User: The target is a DUF3243 domain-containing protein from Alicyclobacillus: MGVMETFENWKQFLGEHVDRAKEAGLNQDQLANIATKVGEFLASKVDPKNPEQQLLKEMWNVADDEERRAIASIMVKMADRAH

The starting binder is this nanobody: EVQLVESGGGLVQPGGSLTLSCAASGFDFEFSYMAWYRQAPGKKRELVAGILLADIALIADSVKGRFTISRDNAKNSVYLQMNSLRAEDTAVYYCAASVLDSRRPRSIRYWGQGTLVTVSS

Computed backbone of the complex, before any changes:
């Protein structure tokens, strides 16, 4: 699947998930909670396919819980704007 | 070719339970958003439950506490467990997948043919 090959496709993939969560009625705090769980899964289970994903994984791995939530929140905002 | 095949619909009494299944093929199932929607006569198709990456479940408020969603990546299948069914749950239930195609700027939404659930005394 090409979804993880480029950062643009990856943002569209996340944007789709953001759209589906909004459709289910989640607010920004709930989106951030879900995004943090998604970030943890991606950091632990998925090999990065490009330098941007590698950078995000490295940031995640050194971040504390509050910093991880901030990273996840920023990614939600970027993905929402990307589509 | 993307295929989604629903099963498990039928007639059930109020308070009863059903399990819907959706067998998927033709795409990377694990990384795709999978969902169940429903459409009652005269109503818009509405989200019932979705399952995100990392098996994070999104459940519509109208069915919270009664319905759960799960998936089995080894079987490329998604399931909707429906408990405490009510007459207002009567609808055609559709399996849906959001599949990102690298040749297109947006994901493509695919739909199954639907399975009818009737909740009636």
């Amino acid at each position: 699947m090409g979804v993880m090959e480029t950062f643009e496709n990856w943002k569209q993939f996340l944007g789709e998930h953001v759209d589906r969560a909004k459709e289910a009625g989640l607010n920004q705090d709930q989106l951030a909670n879900i995004a943090t769980k998604v970030g943890e899964f991606l950091a632990s289970k998925v090999d990065p396919k490009n330098p941007e994903q590698q950078l995000l994984k490295e940031m995640w791995n050194v971040a504390d819980d509050e910093e991880r939530r901030a990273i996840a929140s920023i990614m939600v905002k970027m993905a929402d704007r990307a589509h | 070719e993307v295929q989604l095949v629903e099963s498990g619909g039928g007639l059930v009494q109020p308070g009863g339970s059903l399990t819907l299944s959706c067998a998927a093929s033709g795409f990377d199932f694990e990384f795709s958003y999978m969902a169940w929607y429903r459409q009652a006569p005269g109503k818009k198709r509405e989200l019932v439950a979705g399952i995100l990456l990392a098996d994070i479940a999104l459940i519509a408020d109208s069915v919270k506490g009664r319905f759960t969603i799960s998936r089995d990546n080894a079987k490329n299948s998604v399931y909707l467990q429906m408990n405490s069914l009510r007459a207002e749950d009567t609808a055609v239930y559709y399996c849906a997948a959001s599949v990102l195609d690298s040749r297109r700027p947006r994901s493509i939404r695919y739909w199954g043919q639907g399975t009818l659930v009737t909740v009636s005394s």

Where do they meet?

Model: The site is mostly helical. CDR1 and CDR2 cover a largely hydrophobic surface that includes target Phe13, His17, Ile34 and Phe41. CDR3 reaches target Val3 and Glu16, while the framework meets target Glu23 and Ala24. Numbering is sequential along each chain, with no antibody scheme. All structures and binding outcomes here come from a structure prediction model, not from measurement. Each trial is compared with the parent, the best design so far.

User: What happens with serine in place of the binder's Tyr33 and phenylalanine in place of Leu100?

Model: The pair is predicted to be harmless but no better, so the parent stays. In CDR1, Tyr33 lies against target Arg20, whereas serine only grazes target His17. Binder Leu58 picks up Arg20, which may compensate. In CDR3, position 100 keeps target Val3 and trades Phe13 for Gly2 and Asn9.

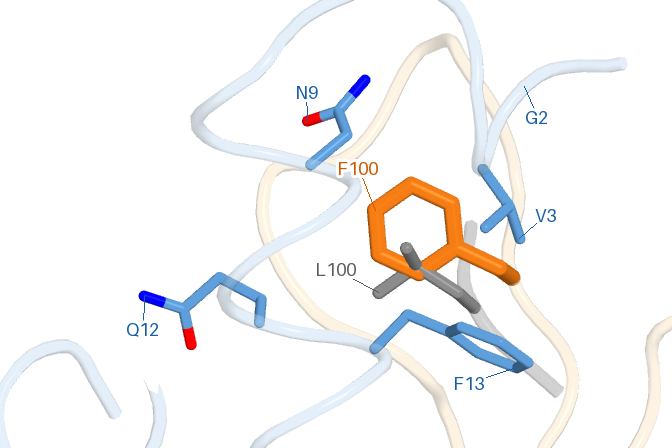
Phenylalanine in place of Leu100 near target Val3, Asn9 and Phe13, with the old side chain gray, the new one orange and target residues blue. Each close-up shows one of several predicted models, with close polar atoms joined by dashes; a bond that most other predictions lack is treated as absent in the text.

User: And phenylalanine in place of Leu100 alone?

Model: Predicted stability is about the same, and leucine is kept. Both side chains rest on target Val3 and Phe13, so the ring seems to add little to an existing hydrophobic contact.

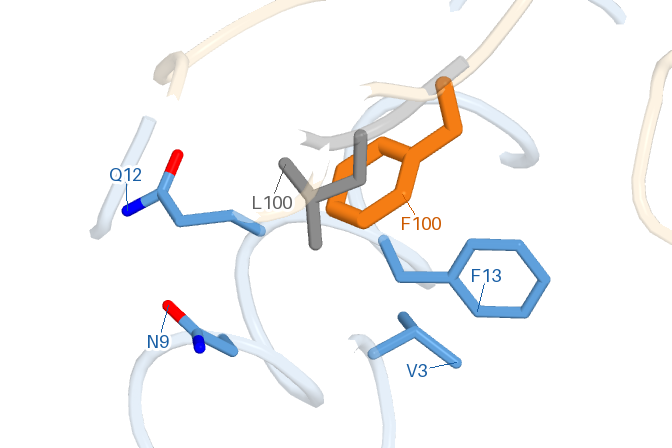
Phenylalanine in place of Leu100, with target Val3 and Phe13.

User: What about glutamate in place of Asp28 with tryptophan in place of Leu58?

Model: Together they are predicted to destabilize the complex. In the parent, Asp28 of CDR1 brushes target Met1, and Leu58 of CDR2 sits against target Ala21, Ala24 and Leu26. The variant cannot be placed reliably. Tryptophan may be too bulky for that patch, but the two effects are not separated.

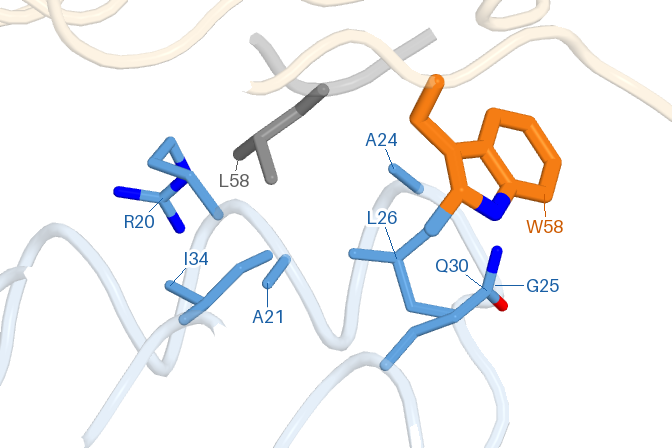
Tryptophan in place of Leu58, with target Ala21, Ala24 and Leu26.

User: How about tyrosine in place of Leu52 and phenylalanine in place of Leu53?

Model: This is predicted to be very harmful. In the parent's CDR2, Leu52 contacts target His17, and Leu53 contacts target Phe13, Phe41 and Leu42. Two aromatic rings might overcrowd this surface, though no dependable arrangement of the variant emerges to show it.

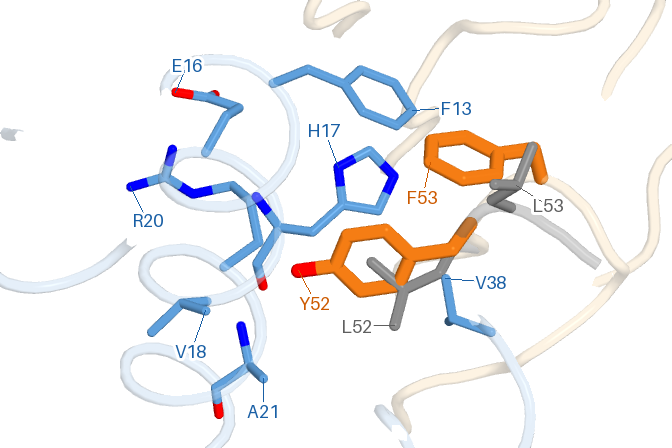
Tyrosine in place of Leu52 and phenylalanine in place of Leu53, overlaid on the parent's pose near target Phe13 and His17.

User: Tryptophan in place of Tyr33, with isoleucine in place of Leu52?

Model: The prediction is a less stable complex. The original residues lie against target Arg20 and His17, respectively, and the variant's contacts are too uncertain to describe. Either the larger ring or isoleucine's branching near the backbone could be responsible.

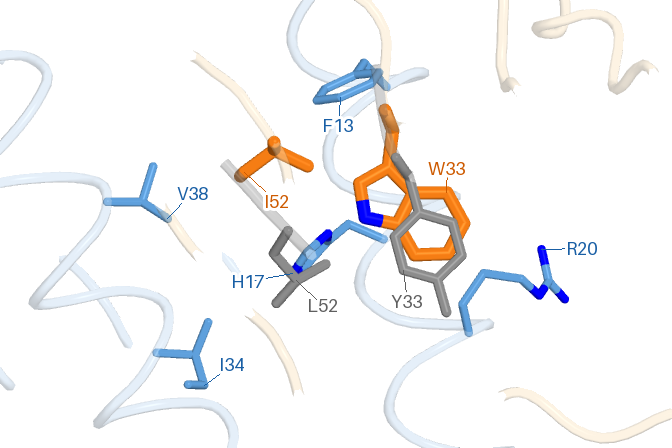
Tryptophan in place of Tyr33 and isoleucine in place of Leu52, with target His17 and Arg20.

User: What does leucine in place of Ala54 do alongside threonine in place of Arg106?

Model: The combination is predicted to be harmful, so the starting design remains the parent. Ala54 in CDR2 touches target Phe41, while Arg106 in CDR3 has no consistent partner. Leucine may lack room, or arginine may support its own loop, but the variant has no trustworthy pose to settle it.

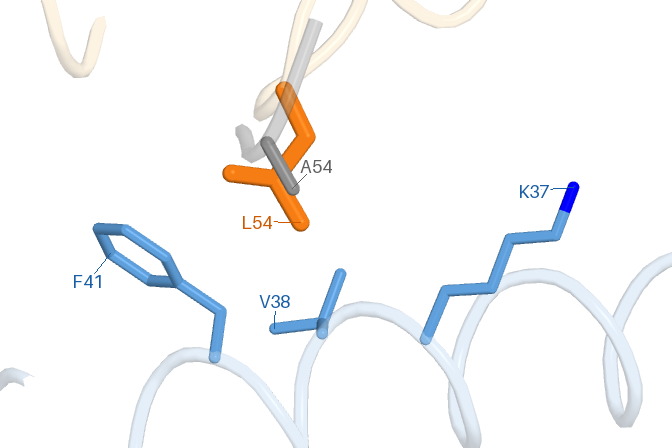
Leucine in place of Ala54, with target Lys37, Val38 and Phe41.

User: What about asparagine in place of Pro105?

Model: It is predicted to stabilize the complex, and this variant becomes the parent. Proline in CDR3 only skims target Gln12, whereas asparagine settles against it. Elsewhere, binder Leu100 loses target Phe13, and binder Ser107 loses its hydrogen bond to target Glu16. A polar side chain or a less constrained backbone may suit this polar stretch of helix.

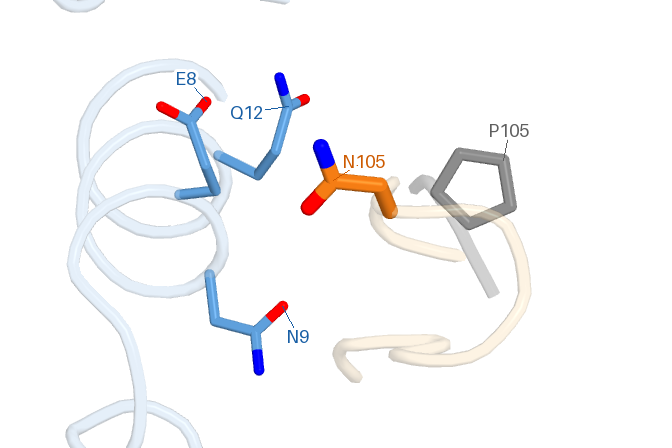
Asparagine in place of Pro105, with target Glu8, Asn9 and Gln12.

User: And lysine in place of that Asn105?

Model: Lysine is predicted to be harmless, with no gain, so asparagine stays. The contact with target Gln12 becomes marginal again, suggesting that it does not by itself explain the advantage over proline.

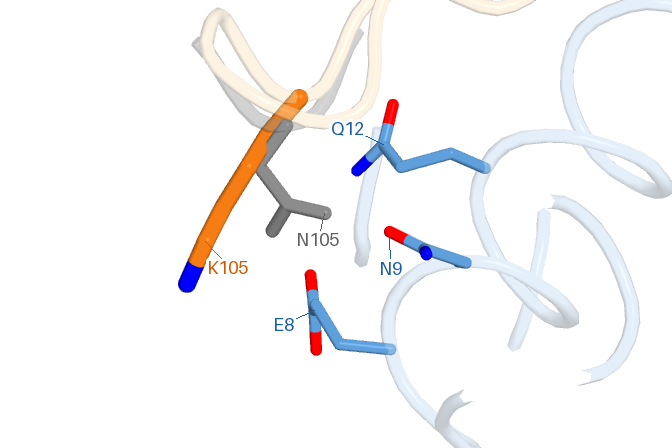
Lysine in place of Asn105, with target Glu8, Asn9 and Gln12.

User: How about proline in place of Tyr33?

Model: This substitution is predicted to be helpful and is carried forward. Position 33 shifts from target Arg20 to His17. Binder Phe31 gains target Phe41, and binder Leu52 gains target Arg20 and Ile34, although contacts with target Val3, Asn9 and Gln12 are lost. The compact, rigid proline may let its neighbors sit more closely on the helices.

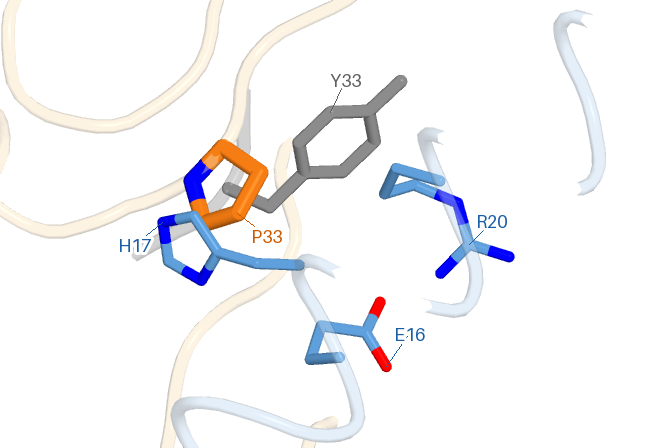
Proline in place of Tyr33, with target Glu16, His17 and Arg20.

User: Valine in place of Leu53, with alanine in place of Ser102?

Model: The pair is predicted to stabilize the complex, and both enter the parent. Valine keeps target His17 and Phe41 but gives up Phe13, Leu42 and a backbone hydrogen bond to His17. In CDR3, alanine loses serine's hydrogen bond to the backbone of target Val3, while its own backbone still bonds to target Asn9. Binder Glu30 and Leu100 gain target Phe41 and Met4, respectively. Smaller side chains may let the loops settle, but neither substitution can be credited alone.

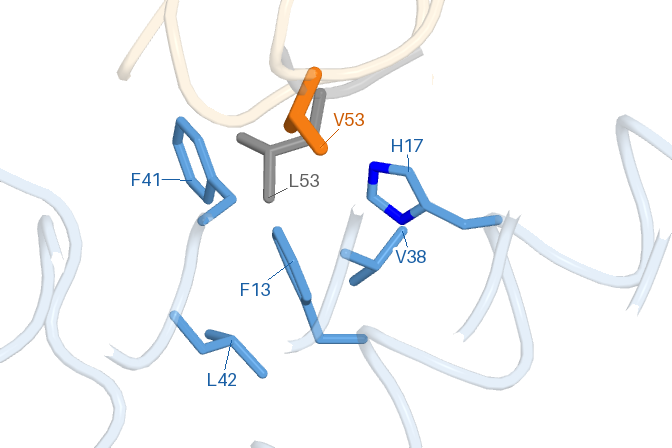
Valine in place of Leu53, with target Phe13, His17, Phe41 and Leu42.

User: What happens with tyrosine in place of Ala102?

Model: It is predicted to be harmful, so alanine stays. Where alanine offers a backbone hydrogen bond to target Asn9, tyrosine spreads over target Met1, Val3, Asn9 and Gln12. Despite other gains, binder Asp28, Leu100 and Asn105 lose target Met1, Met4 and Glu8, respectively. The ring may disturb the fit around the target's N-terminus.

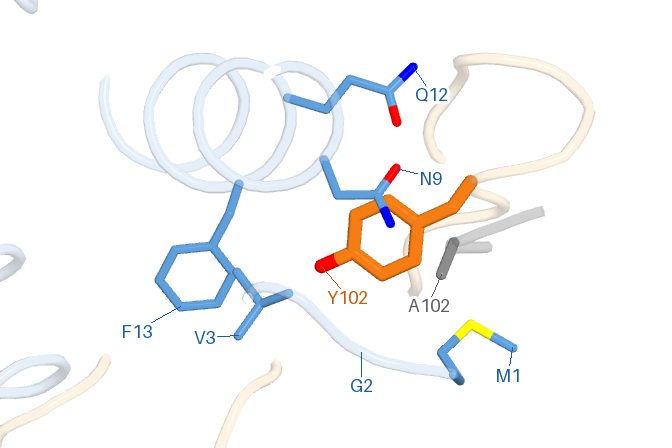
Tyrosine in place of Ala102, with target Met1, Val3, Asn9 and Gln12.

User: And tryptophan in place of Val53 with lysine in place of Asn105?

Model: A large destabilization is predicted. Tryptophan adds target Phe13, Val38 and Leu42 to valine's contacts, but binder Glu30 loses target Phe41 and its salt bridge to Lys45. Asn105, which in this parent touches target Glu8 and hydrogen-bonds to Asn9, gives way to a lysine that hardly reaches target Gln12. This trial cannot divide the blame.

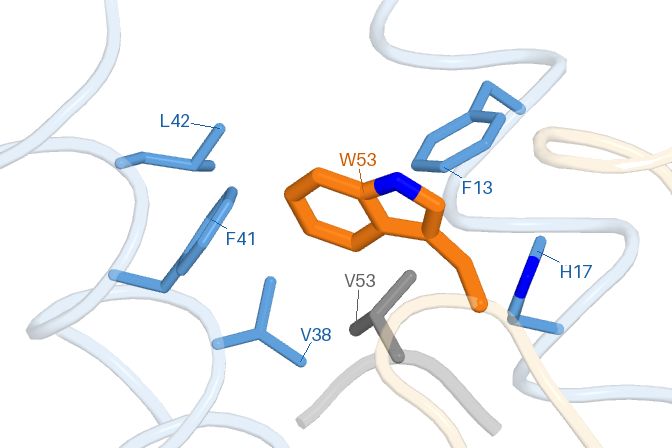
Tryptophan in place of Val53, with target Phe13, Val38, Phe41 and Leu42.

User: What about arginine in place of Asp28?

Model: The charge reversal is predicted to make little difference, and the parent stands. Aspartate contacts target Met1 and hydrogen-bonds to the backbone of Gly2, while arginine merely brushes target Val3. Binder Glu30 also loses its salt bridge, and binder Phe31 loses target Phe13. The contacts do not explain why these losses are tolerated.

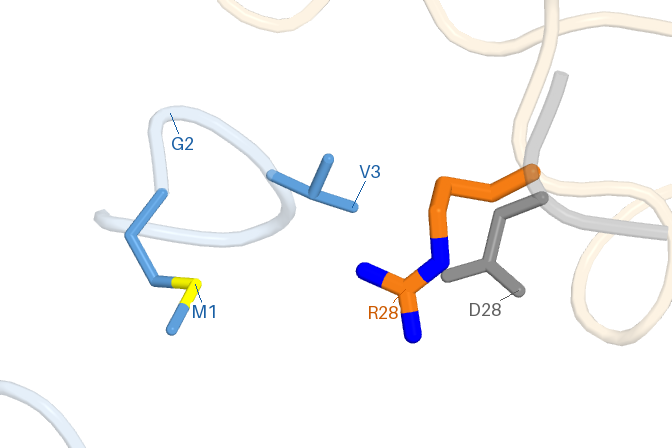
Arginine in place of Asp28, with target Met1, Gly2 and Val3.

User: Proline in place of Glu30, with serine in place of Pro33?

Model: These CDR1 substitutions are predicted to destabilize the complex. Position 30 lets go of target Phe41 and Lys45, and serine only skims target Glu16, His17 and Arg20, where Pro33 rests on His17. Binder Phe31 and Leu52 lose target Phe13 and Ile34, respectively. Moving the proline may reshape the loop, with either substitution contributing.

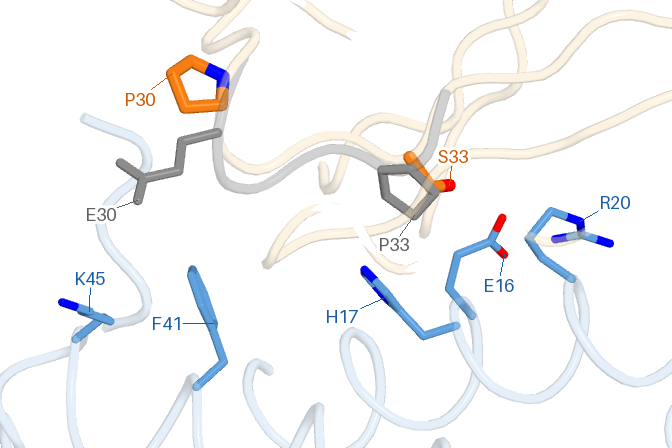
Proline in place of Glu30 and serine in place of Pro33, with target His17, Phe41 and Lys45.

User: How does tryptophan in place of Val53 fare alone?

Model: It is predicted to be very harmful even with Asn105 intact. The ring again reaches target Phe13, Val38 and Leu42, and the backbone bonds to His17, while binder Asp28 loses target Met1 and binder Glu30 loses target Phe41 and Lys45. Similar losses are tolerated with Arg28, so a poor fit of the bulky ring seems the likelier cause, despite its extra contacts.

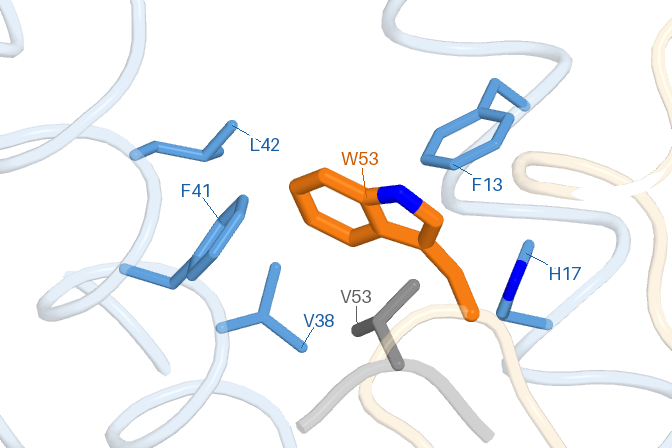
Tryptophan in place of Val53, with target Phe13, His17, Val38 and Phe41.

User: And asparagine in place of Ser107?

Model: Predicted stability hardly moves, so serine stays. Both residues lie against target Glu16 from CDR3. Asparagine adds a hydrogen bond to the backbone of target Gln12, which may only replace one made with water, and binder Asp28 loses target Met1.

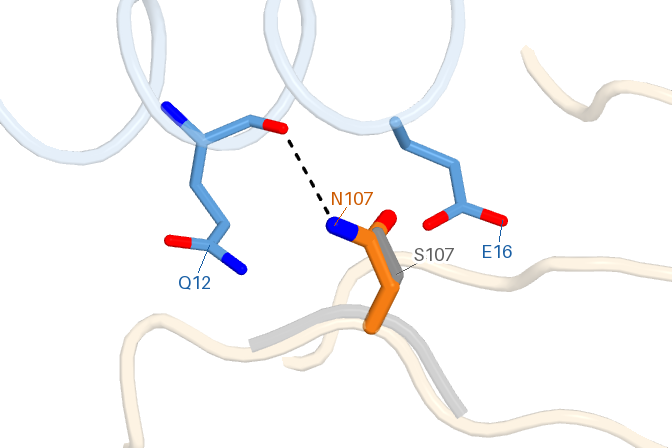
Asparagine in place of Ser107, with target Gln12 and Glu16.

User: What about tyrosine in place of Phe31?

Model: It is predicted to be harmless, without improving on the parent. Phenylalanine in CDR1 sits among target Met4, Phe13, Phe41 and Val46. Tyrosine keeps the aromatic partners, Phe13 and Phe41, which may be enough even as binder Asp28 and Glu30 lose contacts.

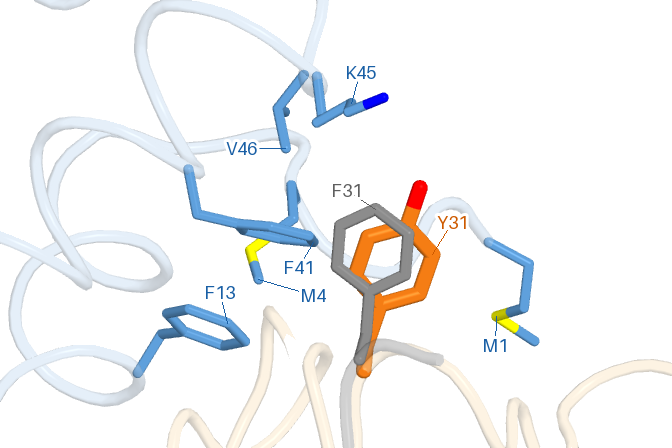
Tyrosine in place of Phe31, with target Met4, Phe13, Phe41 and Val46.

User: And leucine in place of Phe31 with glycine in place of Asn105?

Model: Together they are predicted to destabilize the complex greatly. Leucine touches target Met1 and Phe41 but loses Met4, Phe13 and Val46. Glycine gives up the packing against target Glu8 and the hydrogen bonds to Asn9. Lost aromatic packing, a looser CDR3 or both could be the cause.

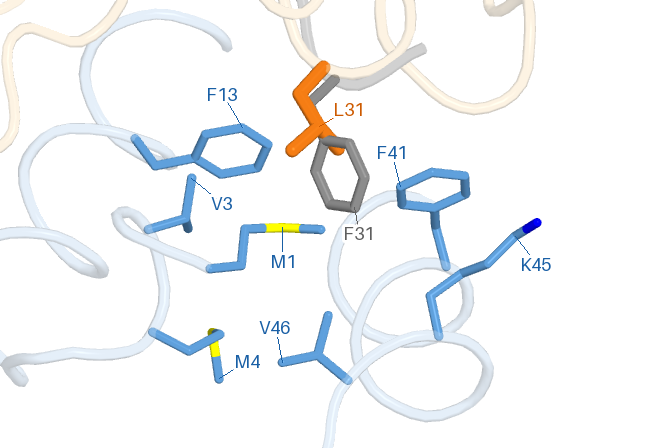
Leucine in place of Phe31, with target Met1, Met4, Phe13 and Phe41.

User: Which design is best overall?

Model: It carries proline in place of Tyr33, valine in place of Leu53, alanine in place of Ser102 and asparagine in place of Pro105: EVQLVESGGGLVQPGGSLTLSCAASGFDFEFSPMAWYRQAPGKKRELVAGILVADIALIADSVKGRFTISRDNAKNSVYLQMNSLRAEDTAVYYCAASVLDARRNRSIRYWGQGTLVTVSS

Its complex is predicted to be far more stable than the starting one, with a confidently modelled interface.

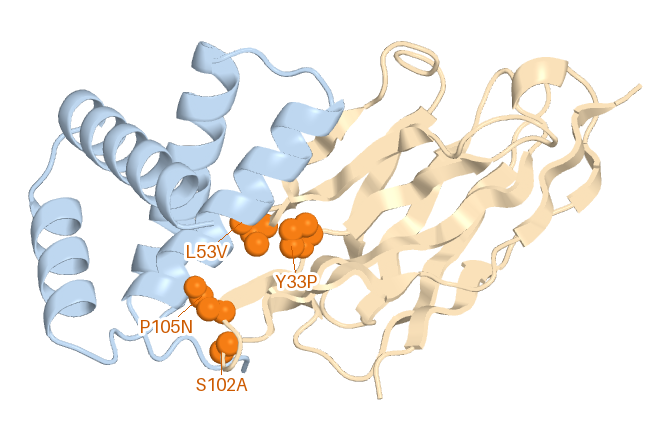
The final complex, with the target pale blue, the binder pale orange and side chains that differ from the start as orange spheres.

User: What does this target want from a binder?

Model: The predictions favor an aromatic residue at binder position 31 against target Phe13 and Phe41, proline at 33 against target His17, and compact hydrophobic residues at 52, 53, 54 and 58 along the helices. In CDR3, they favor a small residue at 102 and a polar one at 105, near target Asn9. Binder Tyr37 and Ser98 hydrogen-bond to target Glu23 and Glu16, though no trial tests them, and positions 28, 100 and 107 each tolerate a substitution.

The clearest things to avoid are tryptophan at 53 and tyrosine at 102. Evidence against other bulky CDR2 residues, proline at 30 and leucine at 31 comes only from paired substitutions. On this surface, the predictions favor modest side chains around a well-placed aromatic ring over larger ones that simply touch more of the target.